Antibody swaps against a Ner family regulator

An arginine projects from a helix of the target, a Ner family transcriptional regulator from Alphaproteobacteria, and meets aromatic rings and a glutamate on an antibody Fv. Nothing here is measured in a lab: structures and outcomes alike are computed.

Target: MPRTGWHPADITAAVRKKGMTLTALALSHGLSESACRKALLTKYAKAEIAISRFIDVPLHELWPERWTPDGSRIRRQRNQA

Starting antibody: VH: EVQLVESGGGLVQPGGSLRLSCAASGFTILLRYIHWVRQAPGKGLEWVGLIHALLGITIYDPKFQDRATISADNSKNTAYLQMNSLRAEDTAVYYCARESYFSLYYWGQGTLVTVSS VL: DIQMTQSPSSLSASVGDRVTITCRASRDISGFLNWYQQKPGKAPKVLIYYASSLAEGVPSRFSGSGSGTDYTLTISSLQPEDFATYYCLQAFDSPWTFGQGTKVEIK

Backbone model:
Amino acid sequence: MPRTGWHPADITAAVRKKGMTLTALALSHGLSESACRKALLTKYAKAEIAISRFIDVPLHELWPERWTPDGSRIRRQRNQA
Amino acid sequence: EVQLVESGGGLVQPGGSLRLSCAASGFTILLRYIHWVRQAPGKGLEWVGLIHALLGITIYDPKFQDRATISADNSKNTAYLQMNSLRAEDTAVYYCARESYFSLYYWGQGTLVTVSS
Amino acid sequence: DIQMTQSPSSLSASVGDRVTITCRASRDISGFLNWYQQKPGKAPKVLIYYASSLAEGVPSRFSGSGSGTDYTLTISSLQPEDFATYYCLQAFDSPWTFGQGTKVEIK
């Protein structure tokens, strides 16, 4: 069975439990303060990588609809074809 | 459960080359940031660089960039540090570490490289 | 490169003492500061990550604080097993850089 990804609330909690905020995480990576919050709702690879790195959870486990287990970015336009 | 084991250290002559291995168990090395850190005898810790093989990321301290190569082999669950043009000042214990929470969280035991004529 | 200046370089203290070690970054590192303990012949061990978060299995007598450029590691009641060298590390920008270390000796 394919796993569903993490719920946005669980991702936010994992970040906060490690003493970080989504805003601080985004700013530390040179992104806008909202970038990591936006990644919870829509594809945003740079912010997704920052979150995955900090909470130590692989990208495809957080967002199986956005990343394959081998680390490739999933592109919906090509998958629909 | 998470373990890292360095190997490949030993005695090498100045100008020589060496490849160090960092064998991982309890996790998939391709999916994590792996760092190399060294420590000359009686001295402090010095960061060499990192790799995230799946994302295609390698970063080096500029002082090593001309002569160091960090790589990984997923089939062996192993990361490597290749050092060329070795000098006496490269004598150190070399560690690999797995990053978690933007910290060097899991460390190997280290492998000693001695560069002398 | 971000330079990390650690002080003191060494100290002697008695079991039960409160010990404080400081680390100053040459520019703002936004809390991306780790603390490590290293005993002779062993690899370093992480104590604190992200300035103040306690690593798994680390006794609660260890705590970290600070922000911006100034960070502190505190051992609230020094124990005999805390005899070691302590390092800070900034993880804000590449290359990652360590402080010079602080050797803690038990009187």
């Amino acid at each position: 069975m394919p796993r569903t990804g993490w719920h946005p609330a669980d991702i936010t909690a994992a970040v906060r439990k490690k003493g970080m905020t989504l805003t601080a995480l985004a700013l530390s990576h040179g992104l806008s303060e909202s970038a990591c919050r936006k990644a919870l709702l829509t594809k945003y690879a740079k912010a997704e990588i920052a979150i995955s790195r900090f909470i130590d959870v692989p990208l495809h486990e957080l967002w199986p609809e956005r990343w394959t287990p081998d680390g490739s970015r999933i592109r919906r336009q090509r998958n629909q074809a | 459960e998470v373990q890292l084991v360095e190997s490949g250290g030993g005695l090498v002559q100045p100008g020589g080359s060496l490849r160090l291995s960092c064998a991982a168990s309890g996790f998939t090395i391709l999916l994590r940031y792996i760092h190399w850190v060294r420590q000359a005898p009686g001295k402090g810790l010095e960061w060499v660089g990192l790799i995230h093989a799946l994302l295609g990321i390698t970063i080096y301290d500029p002082k090593f960039q001309d002569r160091a190569t960090i790589s990984a082999d997923n089939s062996k669950n192993t990361a490597y540090l290749q050092m060329n043009s070795l000098r006496a000042e490269d004598t150190a214990v070399y560690y690999c570490a797995r990053e978690s929470y933007f910290s060097l969280y899991y460390w190997g035991q280290g492998t000693l490289v001695t560069v002398s004529s | 490169d971000i330079q990390m200046t650690q002080s003191p370089s060494s100290l002697s203290a008695s079991v039960g003492d409160r010990v404080t070690i400081t680390c100053r970054a040459s520019r703002d590192i936004s809390g991306f500061l780790n603390w490590y303990q290293q005993k002779p012949g062993k690899a370093p061990k992480v104590l604190i990550y992200y300035a103040s978060s306690l690593a798994e299995g680390v006794p609660s007598r260890f705590s970290g604080s600070g922000s911006g450029t100034d960070y502190t590691l505190t051992i609230s009641s020094l124990q005999p097993e805390d005899f070691a060298t302590y390092y800070c590390l900034q993880a804000f920008d590449s290359p990652w850089t360590f402080g010079q270390g602080t050797k803690v000796e038990i009187k």

Numbering runs sequentially along each chain. Each variant is built on and compared with the reference, the best design so far.

Heavy-chain Tyr101 touches target Lys18, Ile55 and Asp56, with a backbone hydrogen bond to Phe54. If the budget covers only variants predicted to improve binding, does Y101H qualify?

Result: It doesn't; predicted binding goes down. Histidine keeps the other partners but loses Asp56, perhaps because its ring is smaller.

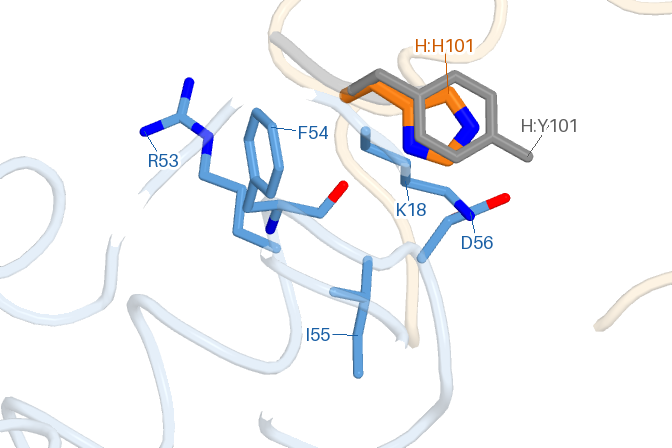
Heavy-chain Y101H near target Lys18 and Asp56, with the old side chain gray, the new orange and the target blue. Only one of the repeated predictions is pictured each time, with dashes for its possible hydrogen bonds; a bond that most other predictions lack is treated as absent in the text.

Heavy-chain Phe102 contacts target Leu25, His29, Arg53 and Phe54; light-chain Phe32 contacts target Met20 and Ser28. Say we engineer in heavy-chain F102R/light-chain F32Y. Gain, loss or no real change?

Result: A predicted gain, and this becomes the reference. The arginine gives up target Leu25 and sits near positive Arg53, but hydrogen-bonds to His29. The tyrosine hydrogen-bonds to target Ser28 and, along with light-chain Tyr50, now touches target Phe54. The added bonds may help, though neither swap can be credited alone.

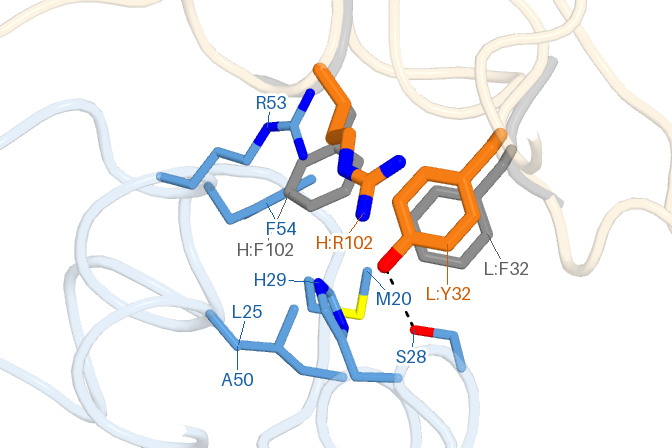
Heavy-chain F102R/light-chain F32Y near target Ser28, His29 and Phe54.

Suppose heavy-chain Y101R replaces the ring lying against target Lys18, Ile55 and Asp56. What happens?

Result: Binding is predicted to weaken sharply, with no reliable placement of the antibody. A positive charge beside target Lys18 may be unwelcome.

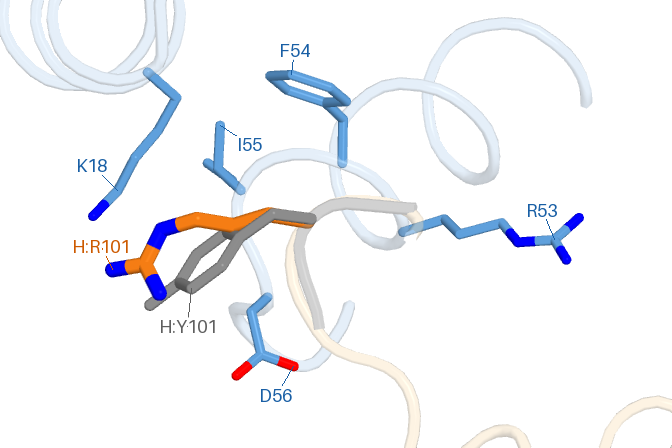
Heavy-chain Y101R overlaid on the earlier pose, near target Lys18 and Asp56.

Heavy-chain Arg32 forms a salt bridge with target Asp56, bonds to its backbone and touches Pro58; heavy-chain Glu99 pairs with target Arg53. How would R32N/E99N change the interaction?

Result: It would greatly weaken the modelled interaction, leaving the pose uncertain. Neutral asparagines can form neither salt bridge, a likely cost that cannot be divided between the swaps.

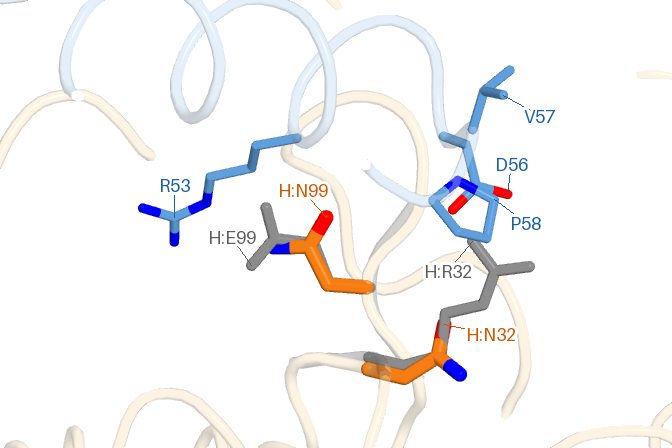
Heavy-chain R32N/E99N on the earlier pose, near target Arg53 and Asp56.

Heavy-chain Tyr33 rests on target Arg53, and heavy-chain Leu55 on target Ile49. Does Y33N/L55F earn a place in the budget?

Result: It doesn't; predicted binding plunges, and no dependable structure emerges. Either the lost ring or the bulkier phenylalanine could be responsible.

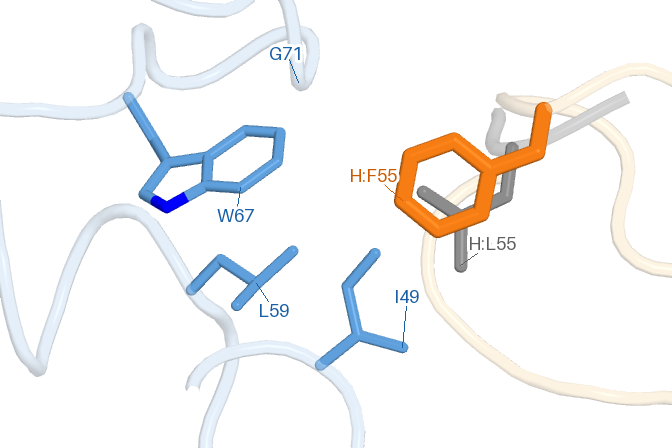
Heavy-chain L55F on the earlier pose, near target Ile49 and Trp67.

Heavy-chain Ser100 hydrogen-bonds to target Asp56, and heavy-chain Arg102 to target His29. Say we make S100R/R102D. Gain, loss or neither?

Result: A large predicted loss, with the pose unresolved. Crowding at the serine's position or loss of the histidine bond might contribute.

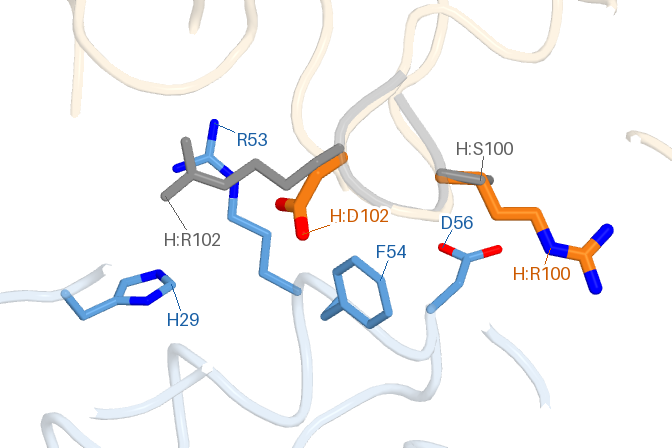
Heavy-chain S100R/R102D on the earlier pose, near target His29 and Asp56.

Suppose heavy-chain Y33Q alone replaces the tyrosine against target Arg53. What follows?

Result: Expected binding falls steeply, and the antibody has no convincing placement. An aromatic face suits arginine's flat, charged end, and glutamine probably cannot substitute.

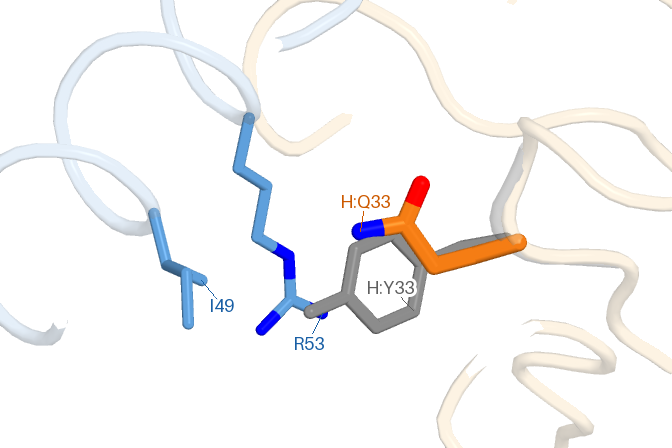
Heavy-chain Y33Q on the earlier pose, near target Ile49 and Arg53.

Light-chain Ser53 hydrogen-bonds to the backbone of target Lys18. How would S53E change the interaction?

Result: It is predicted to weaken it severely, leaving no trustworthy pose. Glutamate might seem suited to nearby lysines, but it cannot donate a hydrogen bond to a backbone carbonyl, which may matter more.

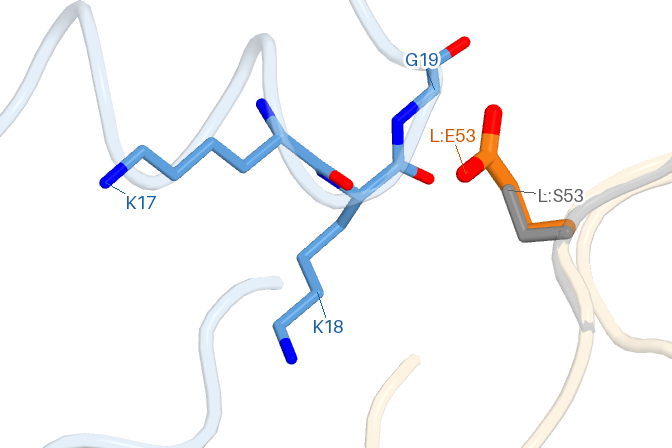
Light-chain S53E on the earlier pose, near target Lys17 and Lys18.

Heavy-chain Tyr101 still touches target Lys18, Ile55 and Asp56. Does Y101H qualify as an improvement on the current reference?

Result: It doesn't; predicted binding drops a long way. The structure is too uncertain to show why.

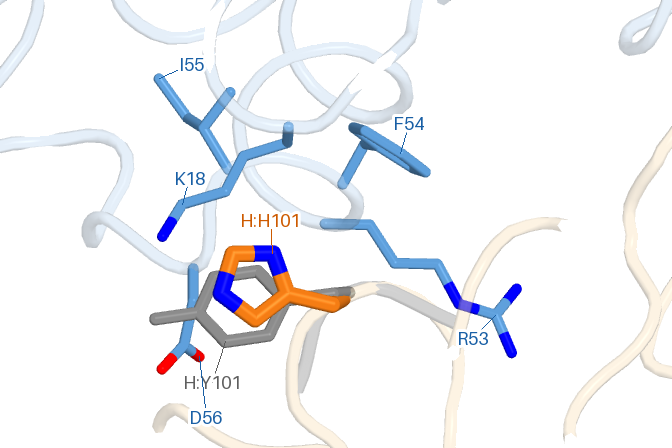
Heavy-chain Y101H on the earlier pose, near target Ile55 and Asp56.

Heavy-chain Leu54 lies against target loop residues Asp70 and Gly71. Say we introduce L54K. Gain, loss or no real change?

Result: A computed gain, carried forward as the reference. Lysine keeps those contacts, forms a salt bridge with target Asp70 and hydrogen-bonds to Ser72. Its charged tip probably suits this polar loop better than leucine does.

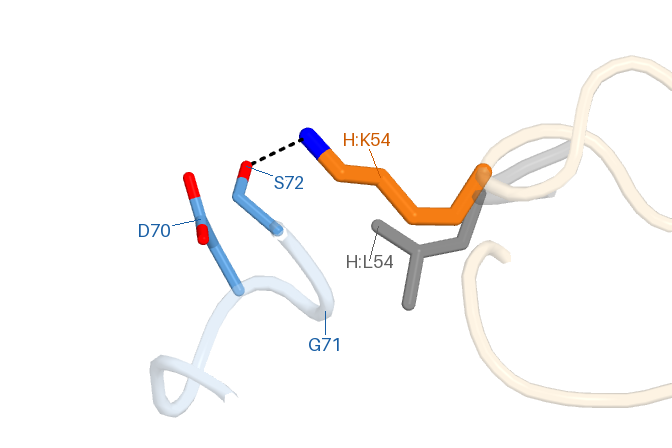
Heavy-chain L54K near target Asp70, Gly71 and Ser72.

Suppose heavy-chain S100H replaces the serine that touches and hydrogen-bonds to target Asp56. What happens?

Result: Predicted binding becomes much weaker, without a settled pose. As with arginine here, the side chain may be too large.

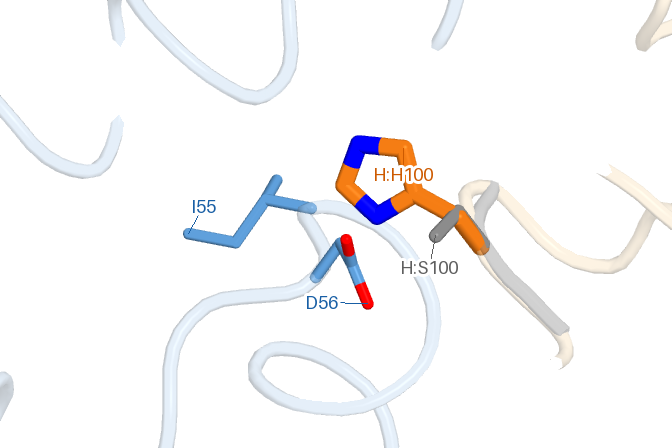
Heavy-chain S100H on the earlier pose, near target Ile55 and Asp56.

Light-chain Tyr50 covers target Gly19, Met20 and Phe54. How would Y50R alter the interaction?

Result: It would weaken the computed interaction greatly, and the new contacts cannot be trusted. This largely nonpolar patch plausibly prefers a ring to a charge.

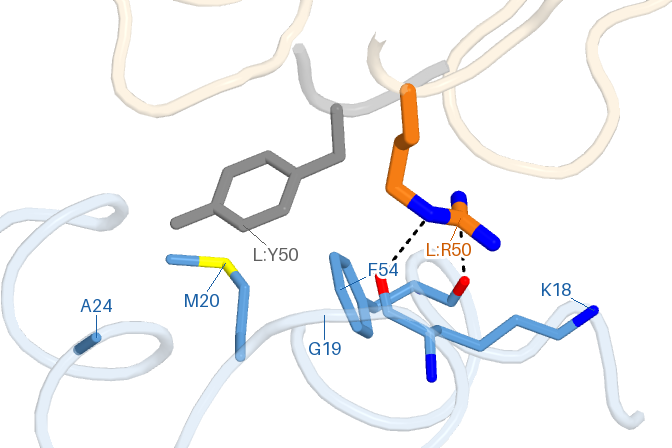
Light-chain Y50R near target Gly19, Met20 and Phe54.

Heavy-chain Leu55 touches target Ile49. With funds only for improvements, does L55Y qualify?

Result: It doesn't; predicted binding is about flat, so the reference stays. Tyrosine also reaches target Leu59, but heavy-chain Lys54 and Arg98 lose their salt bridges to target Asp70 and Asp56. These changes may cancel.

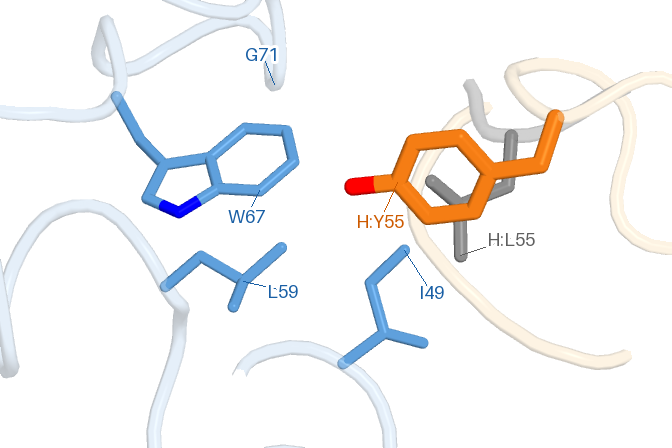
Heavy-chain L55Y near target Ile49 and Leu59.

Light-chain Ser53 still bonds to the backbone of target Lys18. Say we engineer in S53K. Gain, loss or neither?

Result: A predicted gain, giving a new reference. Lysine lies along target Lys18 and hydrogen-bonds to the backbone of Lys17, suggesting that a long donor helps despite nearby positive charges. Light-chain Tyr49 and Tyr50 also engage target Lys18, and heavy-chain Leu55 reaches target Trp67, while heavy-chain Arg98 loses its salt bridge.

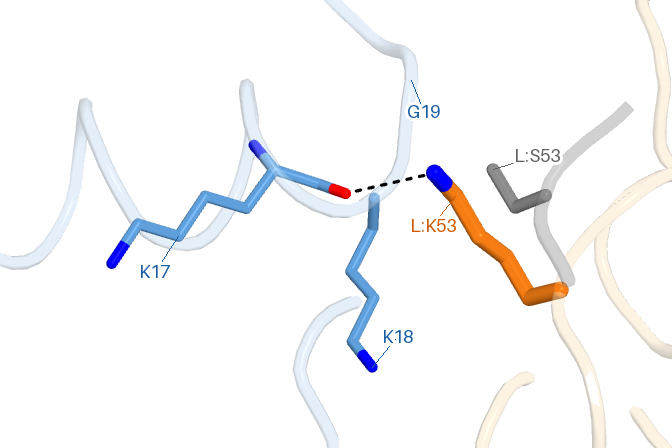
Light-chain S53K near target Lys17, Lys18 and Gly19.

Suppose heavy-chain Y101R enters this reference, where the tyrosine meets target Lys18, Ile55 and Asp56. What happens?

Result: Modelled binding weakens sharply. Arginine makes a backbone bond to target Phe54 but leaves Ile55 and Asp56 and brings like charge to Lys18, which loses its contacts with light-chain Tyr49 and Tyr50. Lost packing and repulsion probably both contribute.

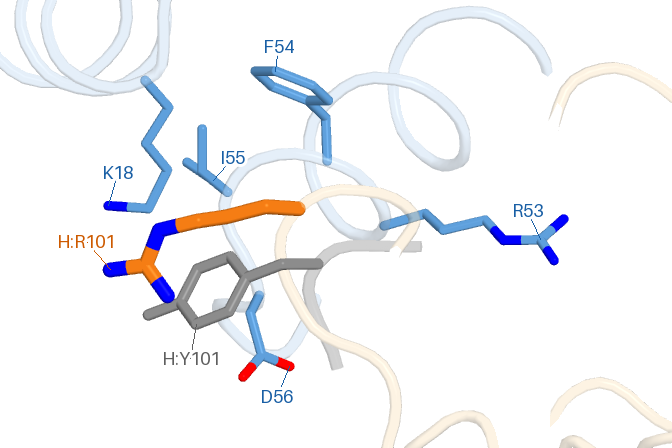
Heavy-chain Y101R near target Lys18 and Phe54.

Heavy-chain Arg102 bonds to target His29 and touches Arg53; light-chain Tyr32 bonds to target Ser28 and touches Met20 and Phe54. How would heavy-chain R102K/light-chain Y32W change the interaction?

Result: It is expected to weaken it greatly. Tryptophan keeps the tyrosine's contacts and adds target Leu25, but lysine loses His29 while staying near Arg53. Light-chain Tyr49 and Tyr50 lose hydrogen bonds too. The missing bonds may explain the drop, though neither swap is isolated.

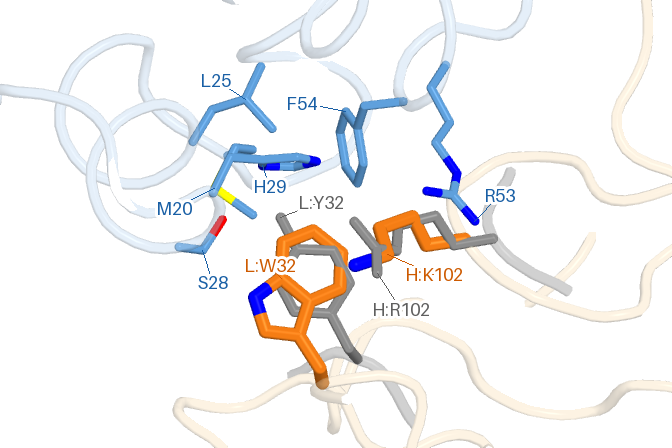
Heavy-chain R102K/light-chain Y32W near target Leu25, His29 and Arg53.

Heavy-chain Y101Q puts a neutral amide where tyrosine contacts target Lys18, Ile55 and Asp56. Does it make the budget?

Result: It doesn't; predicted binding falls far. Glutamine touches target Lys18 and Phe54 but misses Ile55 and Asp56, suggesting that losing tyrosine's broad ring is costly even without added charge.

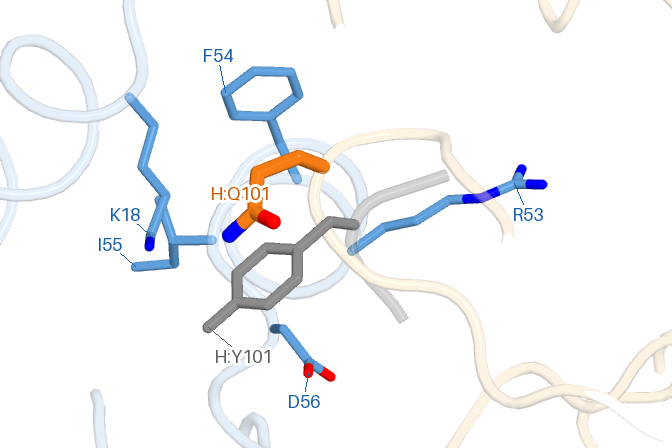
Heavy-chain Y101Q near target Lys18, Phe54 and Ile55.

Heavy-chain Tyr33 still rests against target Arg53. Say we put Y33Q into this reference. Gain, loss or no real change?

Result: A large predicted loss, with no credible pose. The gains elsewhere apparently cannot make up for this ring.

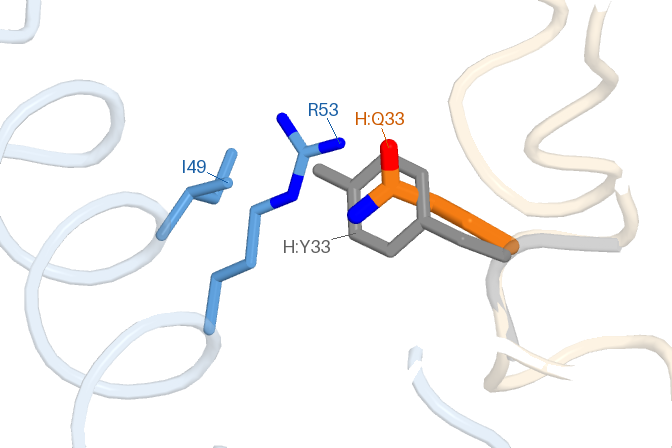
Heavy-chain Y33Q on the earlier pose, near target Ile49 and Arg53.

The best design carries heavy-chain L54K/F102R and light-chain F32Y/S53K. Its interface is confidently modelled, and its predicted binding is far better than the start's.

Final antibody: VH: EVQLVESGGGLVQPGGSLRLSCAASGFTILLRYIHWVRQAPGKGLEWVGLIHAKLGITIYDPKFQDRATISADNSKNTAYLQMNSLRAEDTAVYYCARESYRSLYYWGQGTLVTVSS VL: DIQMTQSPSSLSASVGDRVTITCRASRDISGYLNWYQQKPGKAPKVLIYYASKLAEGVPSRFSGSGSGTDYTLTISSLQPEDFATYYCLQAFDSPWTFGQGTKVEIK

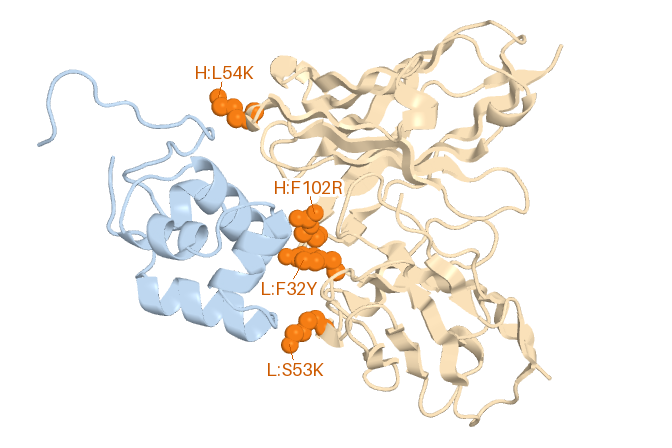
The final complex, target pale blue and antibody pale orange, with changed side chains as orange spheres.

What does this target want? At the center, the predictions favor tyrosines: heavy-chain Tyr101 across target Lys18, Ile55 and Asp56, heavy-chain Tyr33 on target Arg53, and light-chain Tyr50 on target Phe54. They also favor matched charges, heavy-chain Glu99 with target Arg53 and heavy-chain Arg32 with target Asp56, which takes a hydrogen bond from small heavy-chain Ser100.

Around that center, they favor hydrogen-bond donors. Heavy-chain Arg102 and light-chain Tyr32, supported only as a pair, reach target His29 and Ser28. Light-chain Lys53 reaches the backbone of target Lys17. Heavy-chain Lys54 bonds to target Ser72, although its salt bridge to Asp70 is absent from the final model.

Heavy-chain position 55 accepts leucine or tyrosine. The predictions argue against replacing the central tyrosines, removing both central charge pairs together, enlarging heavy-chain Ser100, or putting glutamate at light-chain position 53 just because target lysines are near.